A methionine on a helix of the target sat in the middle of our site, an oily side chain with charged neighbors around it. The target was an MmcQ/YjbR family DNA-binding protein from Brevundimonas, possibly just one domain of it, and the binder was an 80-residue minibinder. Nothing was tested at the bench: every structure and every effect on binding was a model's prediction.

The target sequence was: MTKDEVDALIMALPGAEHSTAYGQPCWRIAGKFLTRLRAEDDSLALDVGSIERRDMLVEVDPEVFHITDHYRPYAYALIRIERVDPDWLKAELASRWRKVALAKLRKAHPEMAEAG

The starting binder was: MEGKSPAEIVAAFEERAAEAGNDPFMRDLKALARKKFAQIIAEGKRRGESDEEIQRKLREMYEALQRLVEKNEEAMRRLQ

Predicted starting complex, target first:
């Protein structure tokens, strides 16, 4: 995926906004941090739910998923946007949105509820 | 896995994963594995890799997946 395609995918989420964190560009959901694109390697830094799941992703598909030592104690995966399956990323971002969005925002967007 | 076709390697993993359970981790692993196996086959054919090279990559992926399955089985036993 290109940077513009990633931006379009994220900005389609309800409440998505361009922002900064520690002086670096990021995306937020109604003020809450969602993800950022790393300039160093064009990887999204995204919380994938657990360290166990992050380790699984890195082991199964290291061409797409990686970490640095900084991220090792956190449930973050680094996702190379040039390699990631767009459908996988869309579903993962929606899953993260459901955890980040406050109750008022979730209630306003029942279409974002977990599919089946 | 030596001597198995790509389809047989994929089927062997599906059977192994079914025996391990259907907790959220295993459901996620199965979905990722299906995509990864298909990707290895499709890219290998596109790059003109030999059948032996494609088969070797599938075996290596199977072994990595097997380790993840075993790790999850151990974790699930500890929760009981």
């Amino acid at each position: 995926m290109t940077k513009d395609e990633v931006d379009a995918l994220i900005m389609a989420l309800p409440g998505a906004e361009h922002s900064t964190a520690y002086g670096q560009p990021c995306w937020r959901i109604a003020g809450k941090f969602l993800t950022r694109l790393r300039a160093e390697d064009d990887s999204l830094a995204l919380d994938v739910g657990s360290i166990e799941r992050r380790d699984m992703l890195v082991e199964v598909d290291p061409e797409v998923f990686h970490i640095t030592d900084h991220y090792r104690p956190y449930a973050y995966a680094l996702i190379r946007i040039e390699r990631v399956d767009p459908d996988w990323l869309k579903a993962e971002l929606a899953s993260r949105w459901r955890k980040v969005a406050l109750a008022k925002l979730r209630k306003a967007h029942p279409e974002m509820a977990e599919a089946g | 896995m030596e001597g198995k076709s790509p389809a047989e390697i994929v089927a062997a993993f599906e059977e192994r994963a079914a025996e391990a359970g259907n907790d959220p981790f295993m459901r996620d692993l199965k979905a990722l594995a299906r995509k990864k196996f298909a990707q290895i086959i499709a890219e290998g054919k596109r790059r003109g890799e030999s059948d032996e090279e494609i088969q070797r990559k599938l075996r290596e992926m199977y072994e990595a997946l097997q380790r993840l399955v075993e790790k999850n089985e151990e974790a699930m036993r500890r929760l009981q």

That methionine was M56. The binder surrounded it with F25, D28, L29 and L32 from its second helix and L68 from its third, while its M61 lay against the target's V60. Salt bridges joined binder D28 to target R53, K35 to D85, K36 to D61, and R67 to E59. Each round made a substitution in the incumbent, the best design so far, and was judged against it.

Round one was L32F, and predicted affinity went down sharply. The leucine, on the binder's second helix, had rested against the target's M56 and L57. With phenylalanine, the complex could not be modelled reliably, perhaps because the ring was too bulky for that space.

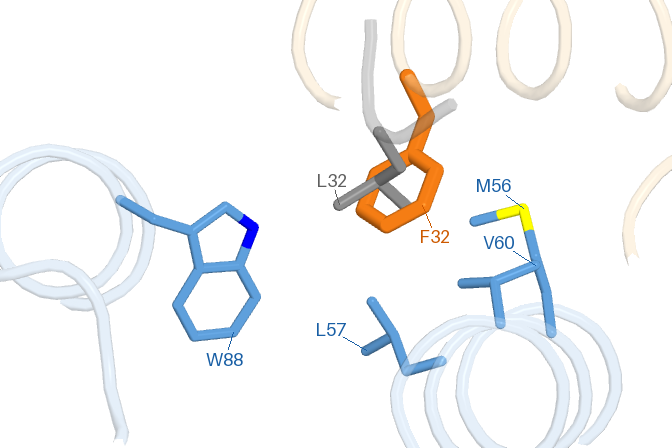
L32F near target M56, L57, V60 and W88, with the old side chain gray, the new one orange and target residues blue. Throughout, dashed lines are the polar contacts of just the one model drawn; the text counts only contacts that most of the models share.

In round two, F25W, on the same helix, was predicted to disfavor binding. Phenylalanine had leaned on the target's M56, but tryptophan left the binder's placement uncertain. The larger ring system may not have fitted.

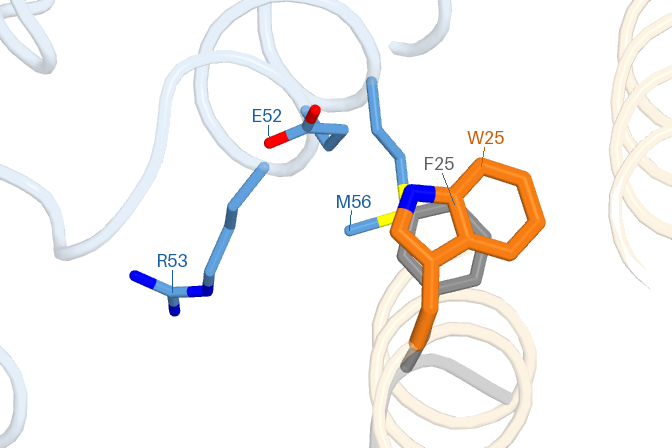
F25W beside target E52, R53 and M56.

Round three tried A64V, which, per the model, probably boosted affinity a great deal. Alanine, on the binder's third helix, had only grazed the target's E59, whereas valine sat against it. Even glutamate has a nonpolar stem, and the added methyl groups plausibly filled a gap beside it. This variant became the incumbent.

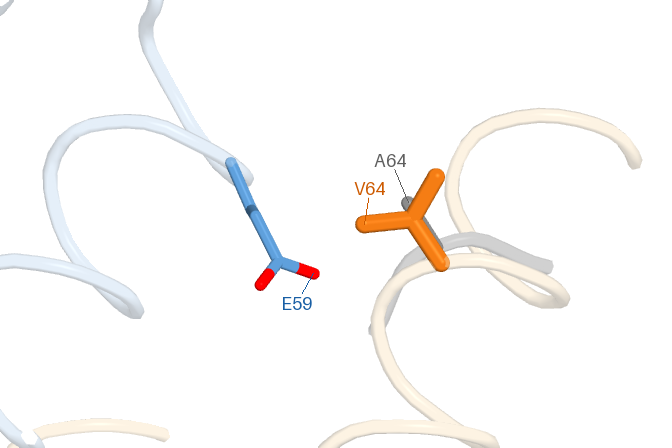
A64V next to target E59.

Round four altered the binder by L32I, and its predicted grip loosened. Isoleucine still touched the target's M56 but traded L57 for V60. It matches leucine in size and branches closer to the backbone, so shape seemed to matter here.

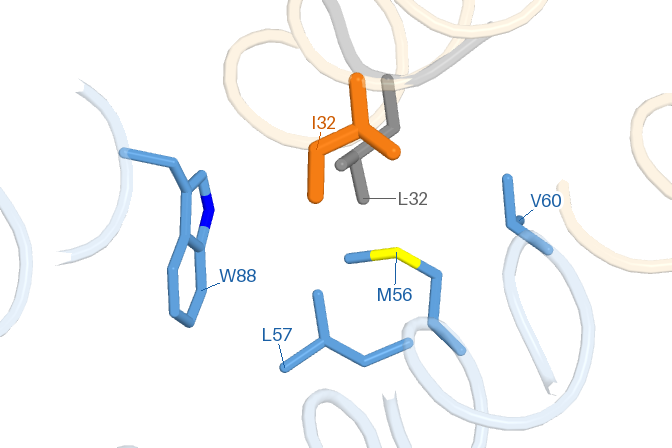
L32I among target M56, L57, V60 and W88.

In round five, predicted affinity for the K36H variant fell steeply. This second-helix lysine had lain across the target's V60 and paired with D61. Histidine, shorter and mostly uncharged, probably could not do the same, and no dependable arrangement of the complex emerged.

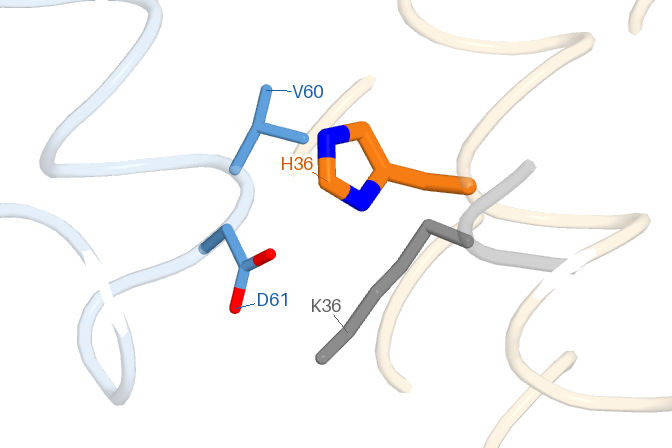
K36H with target V60 and D61.

In round six, K36R had an essentially neutral influence on predicted binding. Arginine preserved the V60 contact and the salt bridge, nestled against D61, and added a hydrogen bond to the backbone of V60. The binder's L32 also reached V60. Those extras brought no clear gain, so lysine stayed.

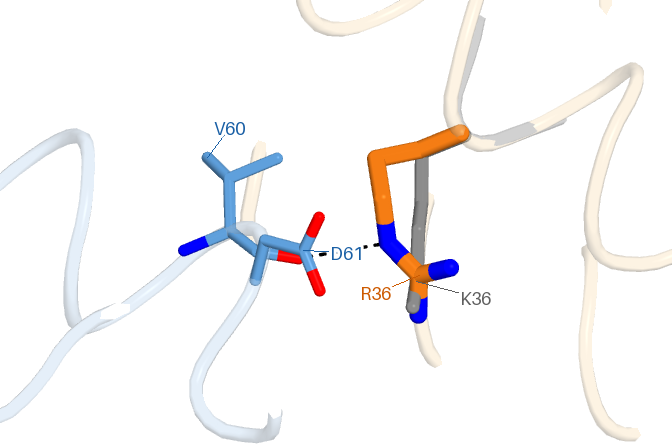
K36R with target V60 and D61.

Round seven brought D28E, and the model indicated a probable rise in affinity. Both acids, on the second helix, touched the target's R53 and M56 and formed a salt bridge with R53. The contacts alone therefore did not explain the gain, though the extra methylene may have allowed a more comfortable reach. The incumbent now carried D28E+A64V.

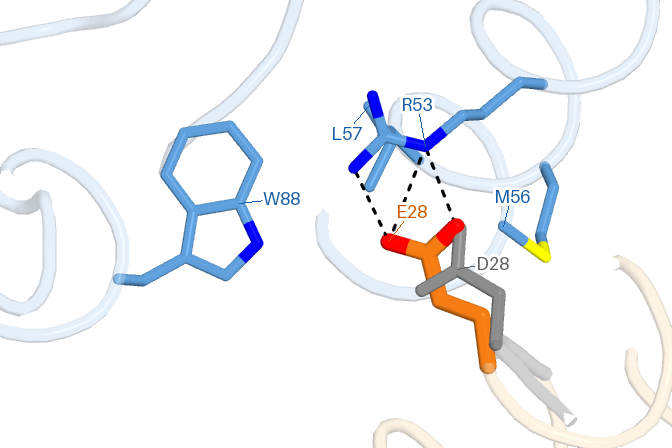
D28E near target R53, M56, L57 and W88.

Round eight changed that new glutamate by E28Y, and the modelled grip became far looser. The binder no longer had a trustworthy position on the target. Tyrosine added bulk and removed the charge that had paired with R53, and either could have hurt.

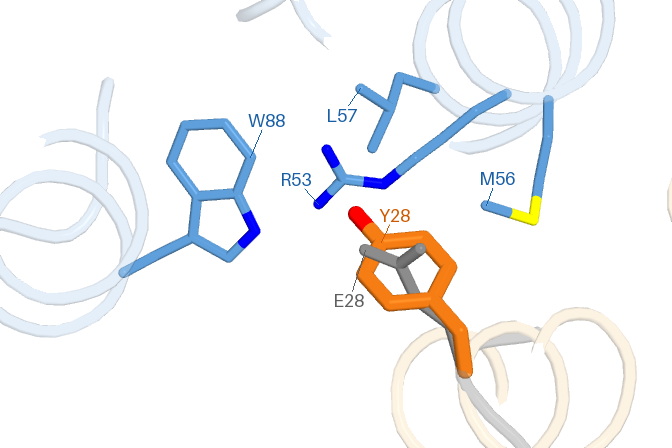
E28Y laid onto the earlier design's pose, near target R53, M56, L57 and W88.

In round nine, predicted affinity for the N22D variant stayed about the same. Neither residue, in this binder loop, made lasting contact with the target, so the new charge apparently had no partner. Asparagine remained.

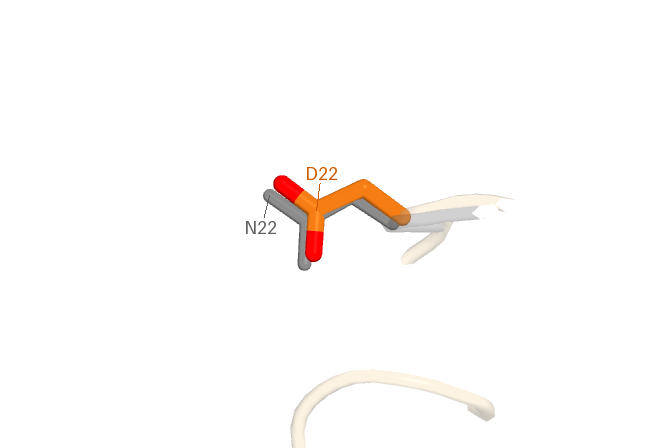
N22D, with no target residue close enough to draw.

In round ten, K36Y strongly disfavored binding in the prediction. Tyrosine lay against the target's V60 and D61 and hydrogen-bonded to D61, but the salt bridge was gone, and the binder's M61 lost touch with V60. Taken with histidine and arginine, this suggested that the position needed a long, positively charged side chain.

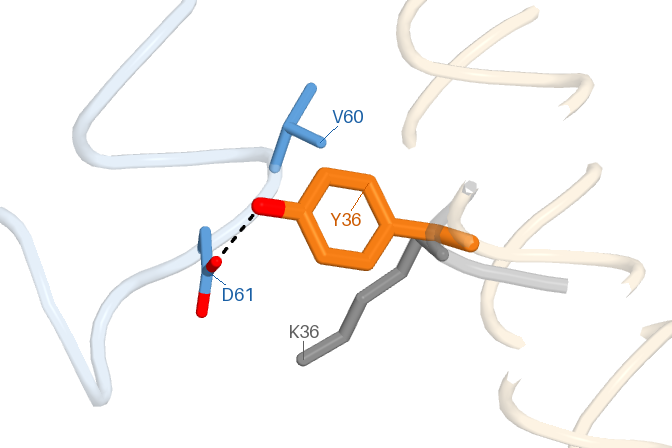
K36Y with target V60 and D61.

Round eleven tried L68F on the third helix, which, by the model's account, probably left affinity about where it was. The ring retained leucine's contacts with the target's M56 and E59 and extended to D55. Elsewhere, binder L32 slipped from M56 to V60, L65 met V60, and K36 settled against D61. The reshuffling gave no net benefit and was not kept.

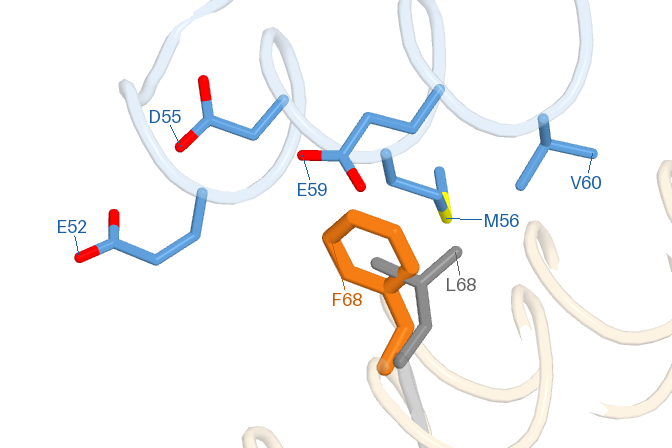
L68F near target E52, D55, M56, E59 and V60.

Round twelve altered the binder by L68I, and its computed grip was much as before. Isoleucine touched the target's M56 and E59 just as leucine had, so branching seemed less critical here than at position 32. The incumbent stood.

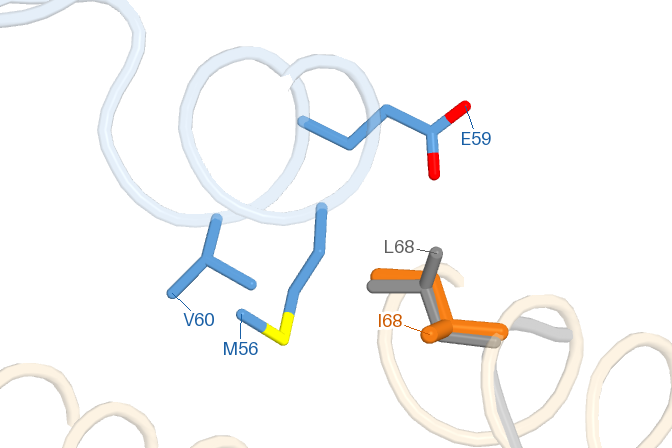
L68I beside target M56, E59 and V60.

In round thirteen, predicted affinity for the E28M variant dropped a long way. Methionine is flexible and near glutamate in size, yet the model could not place the binder with any assurance. That pointed to the lost salt bridge with the target's R53, more than to bulk.

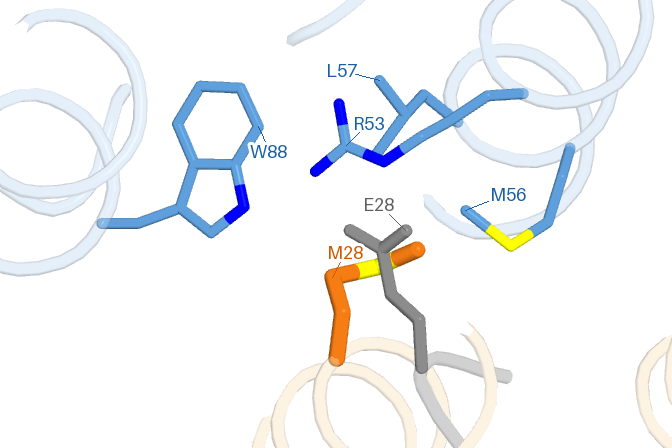
E28M near target R53, M56, L57 and W88.

In round fourteen, L68M was computed to disfavor binding. Methionine held on to the target's M56 but let go of E59. The binder's L65 gained contact with V60, while its F25 lost a contact the incumbent made with E52. Leucine, isoleucine and phenylalanine had all spanned M56 and E59, which may have been what counted.

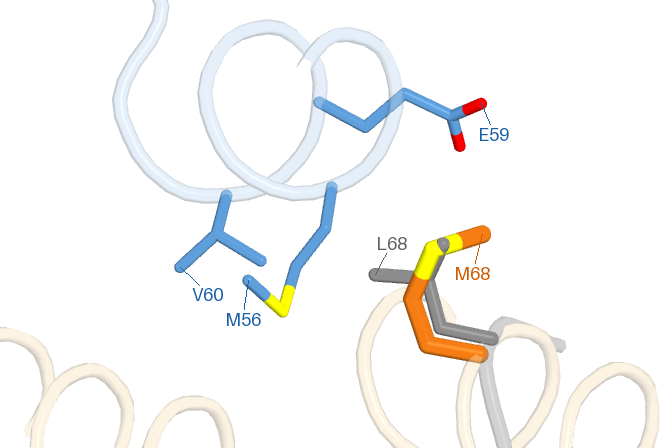
L68M beside target M56, E59 and V60.

Round fifteen was M76Q, and the model saw little likely change in affinity. Farther along the binder's third helix, neither the oily side chain nor the polar one consistently met the target. Methionine stayed.

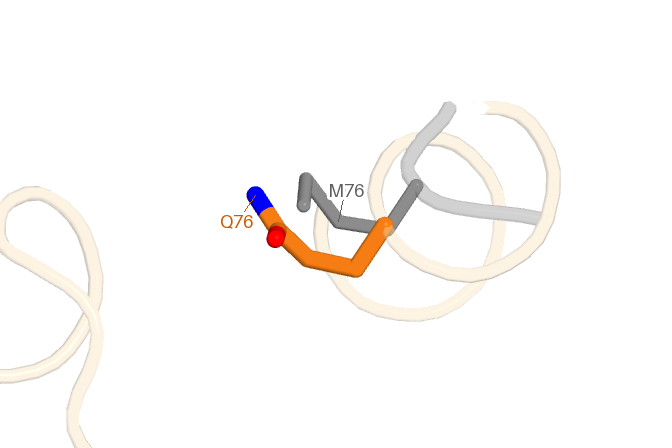
M76Q, with no target residue within drawing range.

Round sixteen introduced F25L, and the predicted grip weakened. Phenylalanine had covered the target's E52 and M56. Leucine kept M56 but exchanged E52 for R53, and the binder's M61 came away from V60. Since tryptophan had also fared worse, phenylalanine appeared to offer the best-fitting size and shape of those tried.

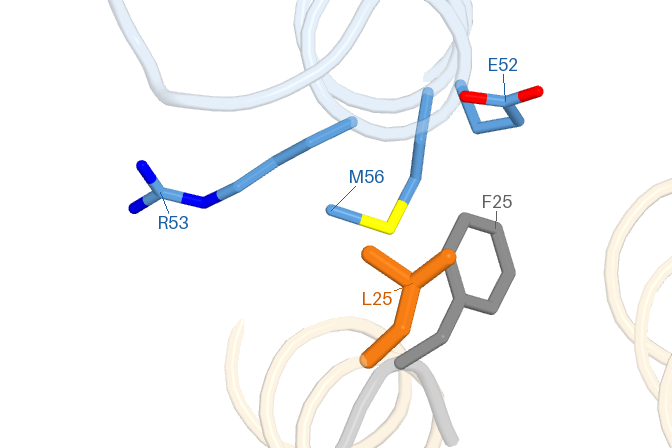
F25L beside target E52, R53 and M56.

In round seventeen, predicted affinity for the E28L variant was far lower. Glutamate's contacts with the target's R53 and M56 gave way to an unresolved binding arrangement. Aromatic, flexible and branched replacements had now all done badly, and what they shared was the lack of a negative charge.

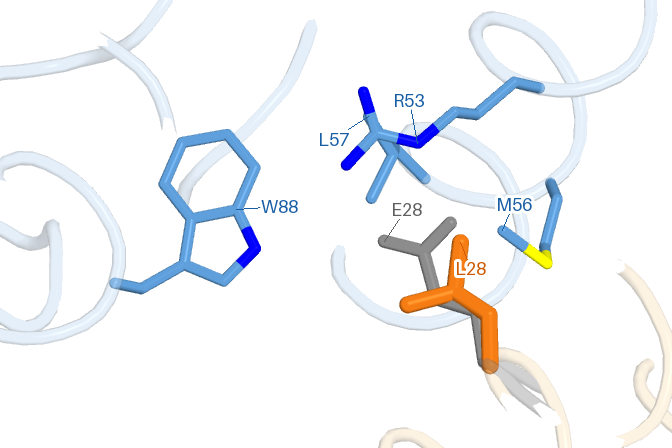
E28L superimposed on the earlier design's pose, near target R53, M56, L57 and W88.

In round eighteen, K45E was roughly neutral for predicted binding. It reversed a charge on the second helix, but neither side chain engaged the target steadily, which presumably explained the indifference. It was not carried forward.

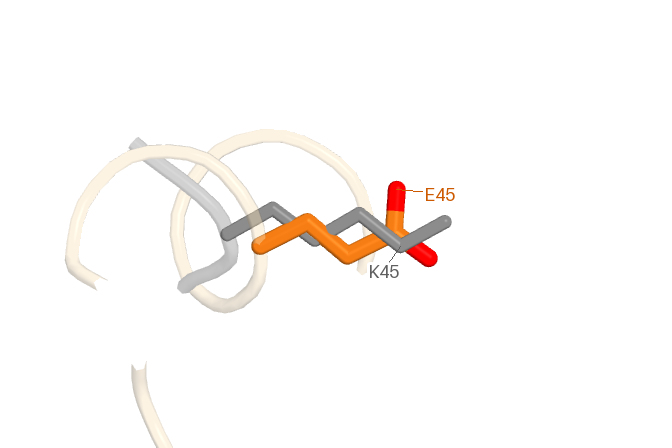
K45E, with no target residue near enough to show.

Round nineteen tried V64I, which, per the model, probably did not alter affinity appreciably. Isoleucine rested on the target's E59 as valine had. Once the apparent gap left by alanine was filled, another carbon seemed to add little, and valine was retained.

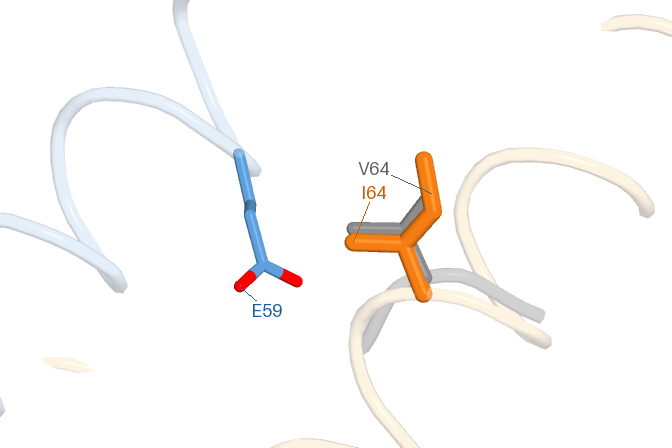
V64I next to target E59.

The best design overall was therefore D28E+A64V, predicted to bind far better than the start, with a confidently modelled interface.

Its sequence was: MEGKSPAEIVAAFEERAAEAGNDPFMRELKALARKKFAQIIAEGKRRGESDEEIQRKLREMYEVLQRLVEKNEEAMRRLQ

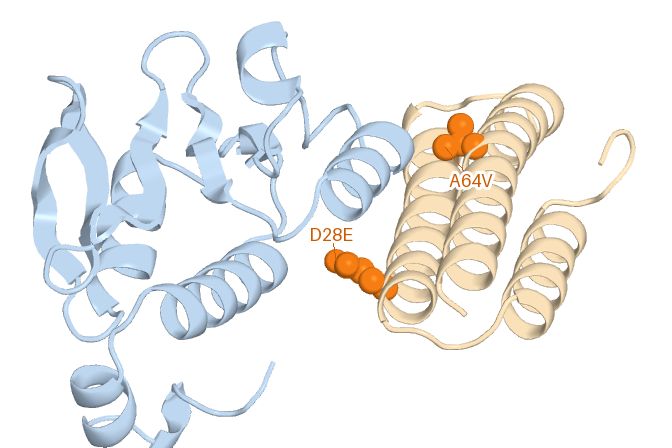
The whole final complex, with the target pale blue, the binder pale orange, and the D28E and A64V side chains as orange spheres.

So what did this target want? The predictions favored a well-fitted nonpolar cover over its M56, with phenylalanine at binder position 25, leucine at 32, and leucine, isoleucine or phenylalanine at 68 reaching across to E59. They favored valine or isoleucine over alanine at 64, also against E59. Around that cover they favored complementary charges: an acid at 28 for the target's R53, preferably glutamate, and lysine or arginine at 36 for its D61.

The binder's L29 on M56, M61 on V60 and K35 opposite D85 also belonged to the interface, but were never varied. Nor was its E43, which remained near the like-charged target E63. Changes away from the interface, at 22, 45 and 76, made little difference. What the predictions argued against was resizing or reshaping the side chains at 25 and 32, putting methionine at 68, and, especially, giving up the charge at 28 or 36.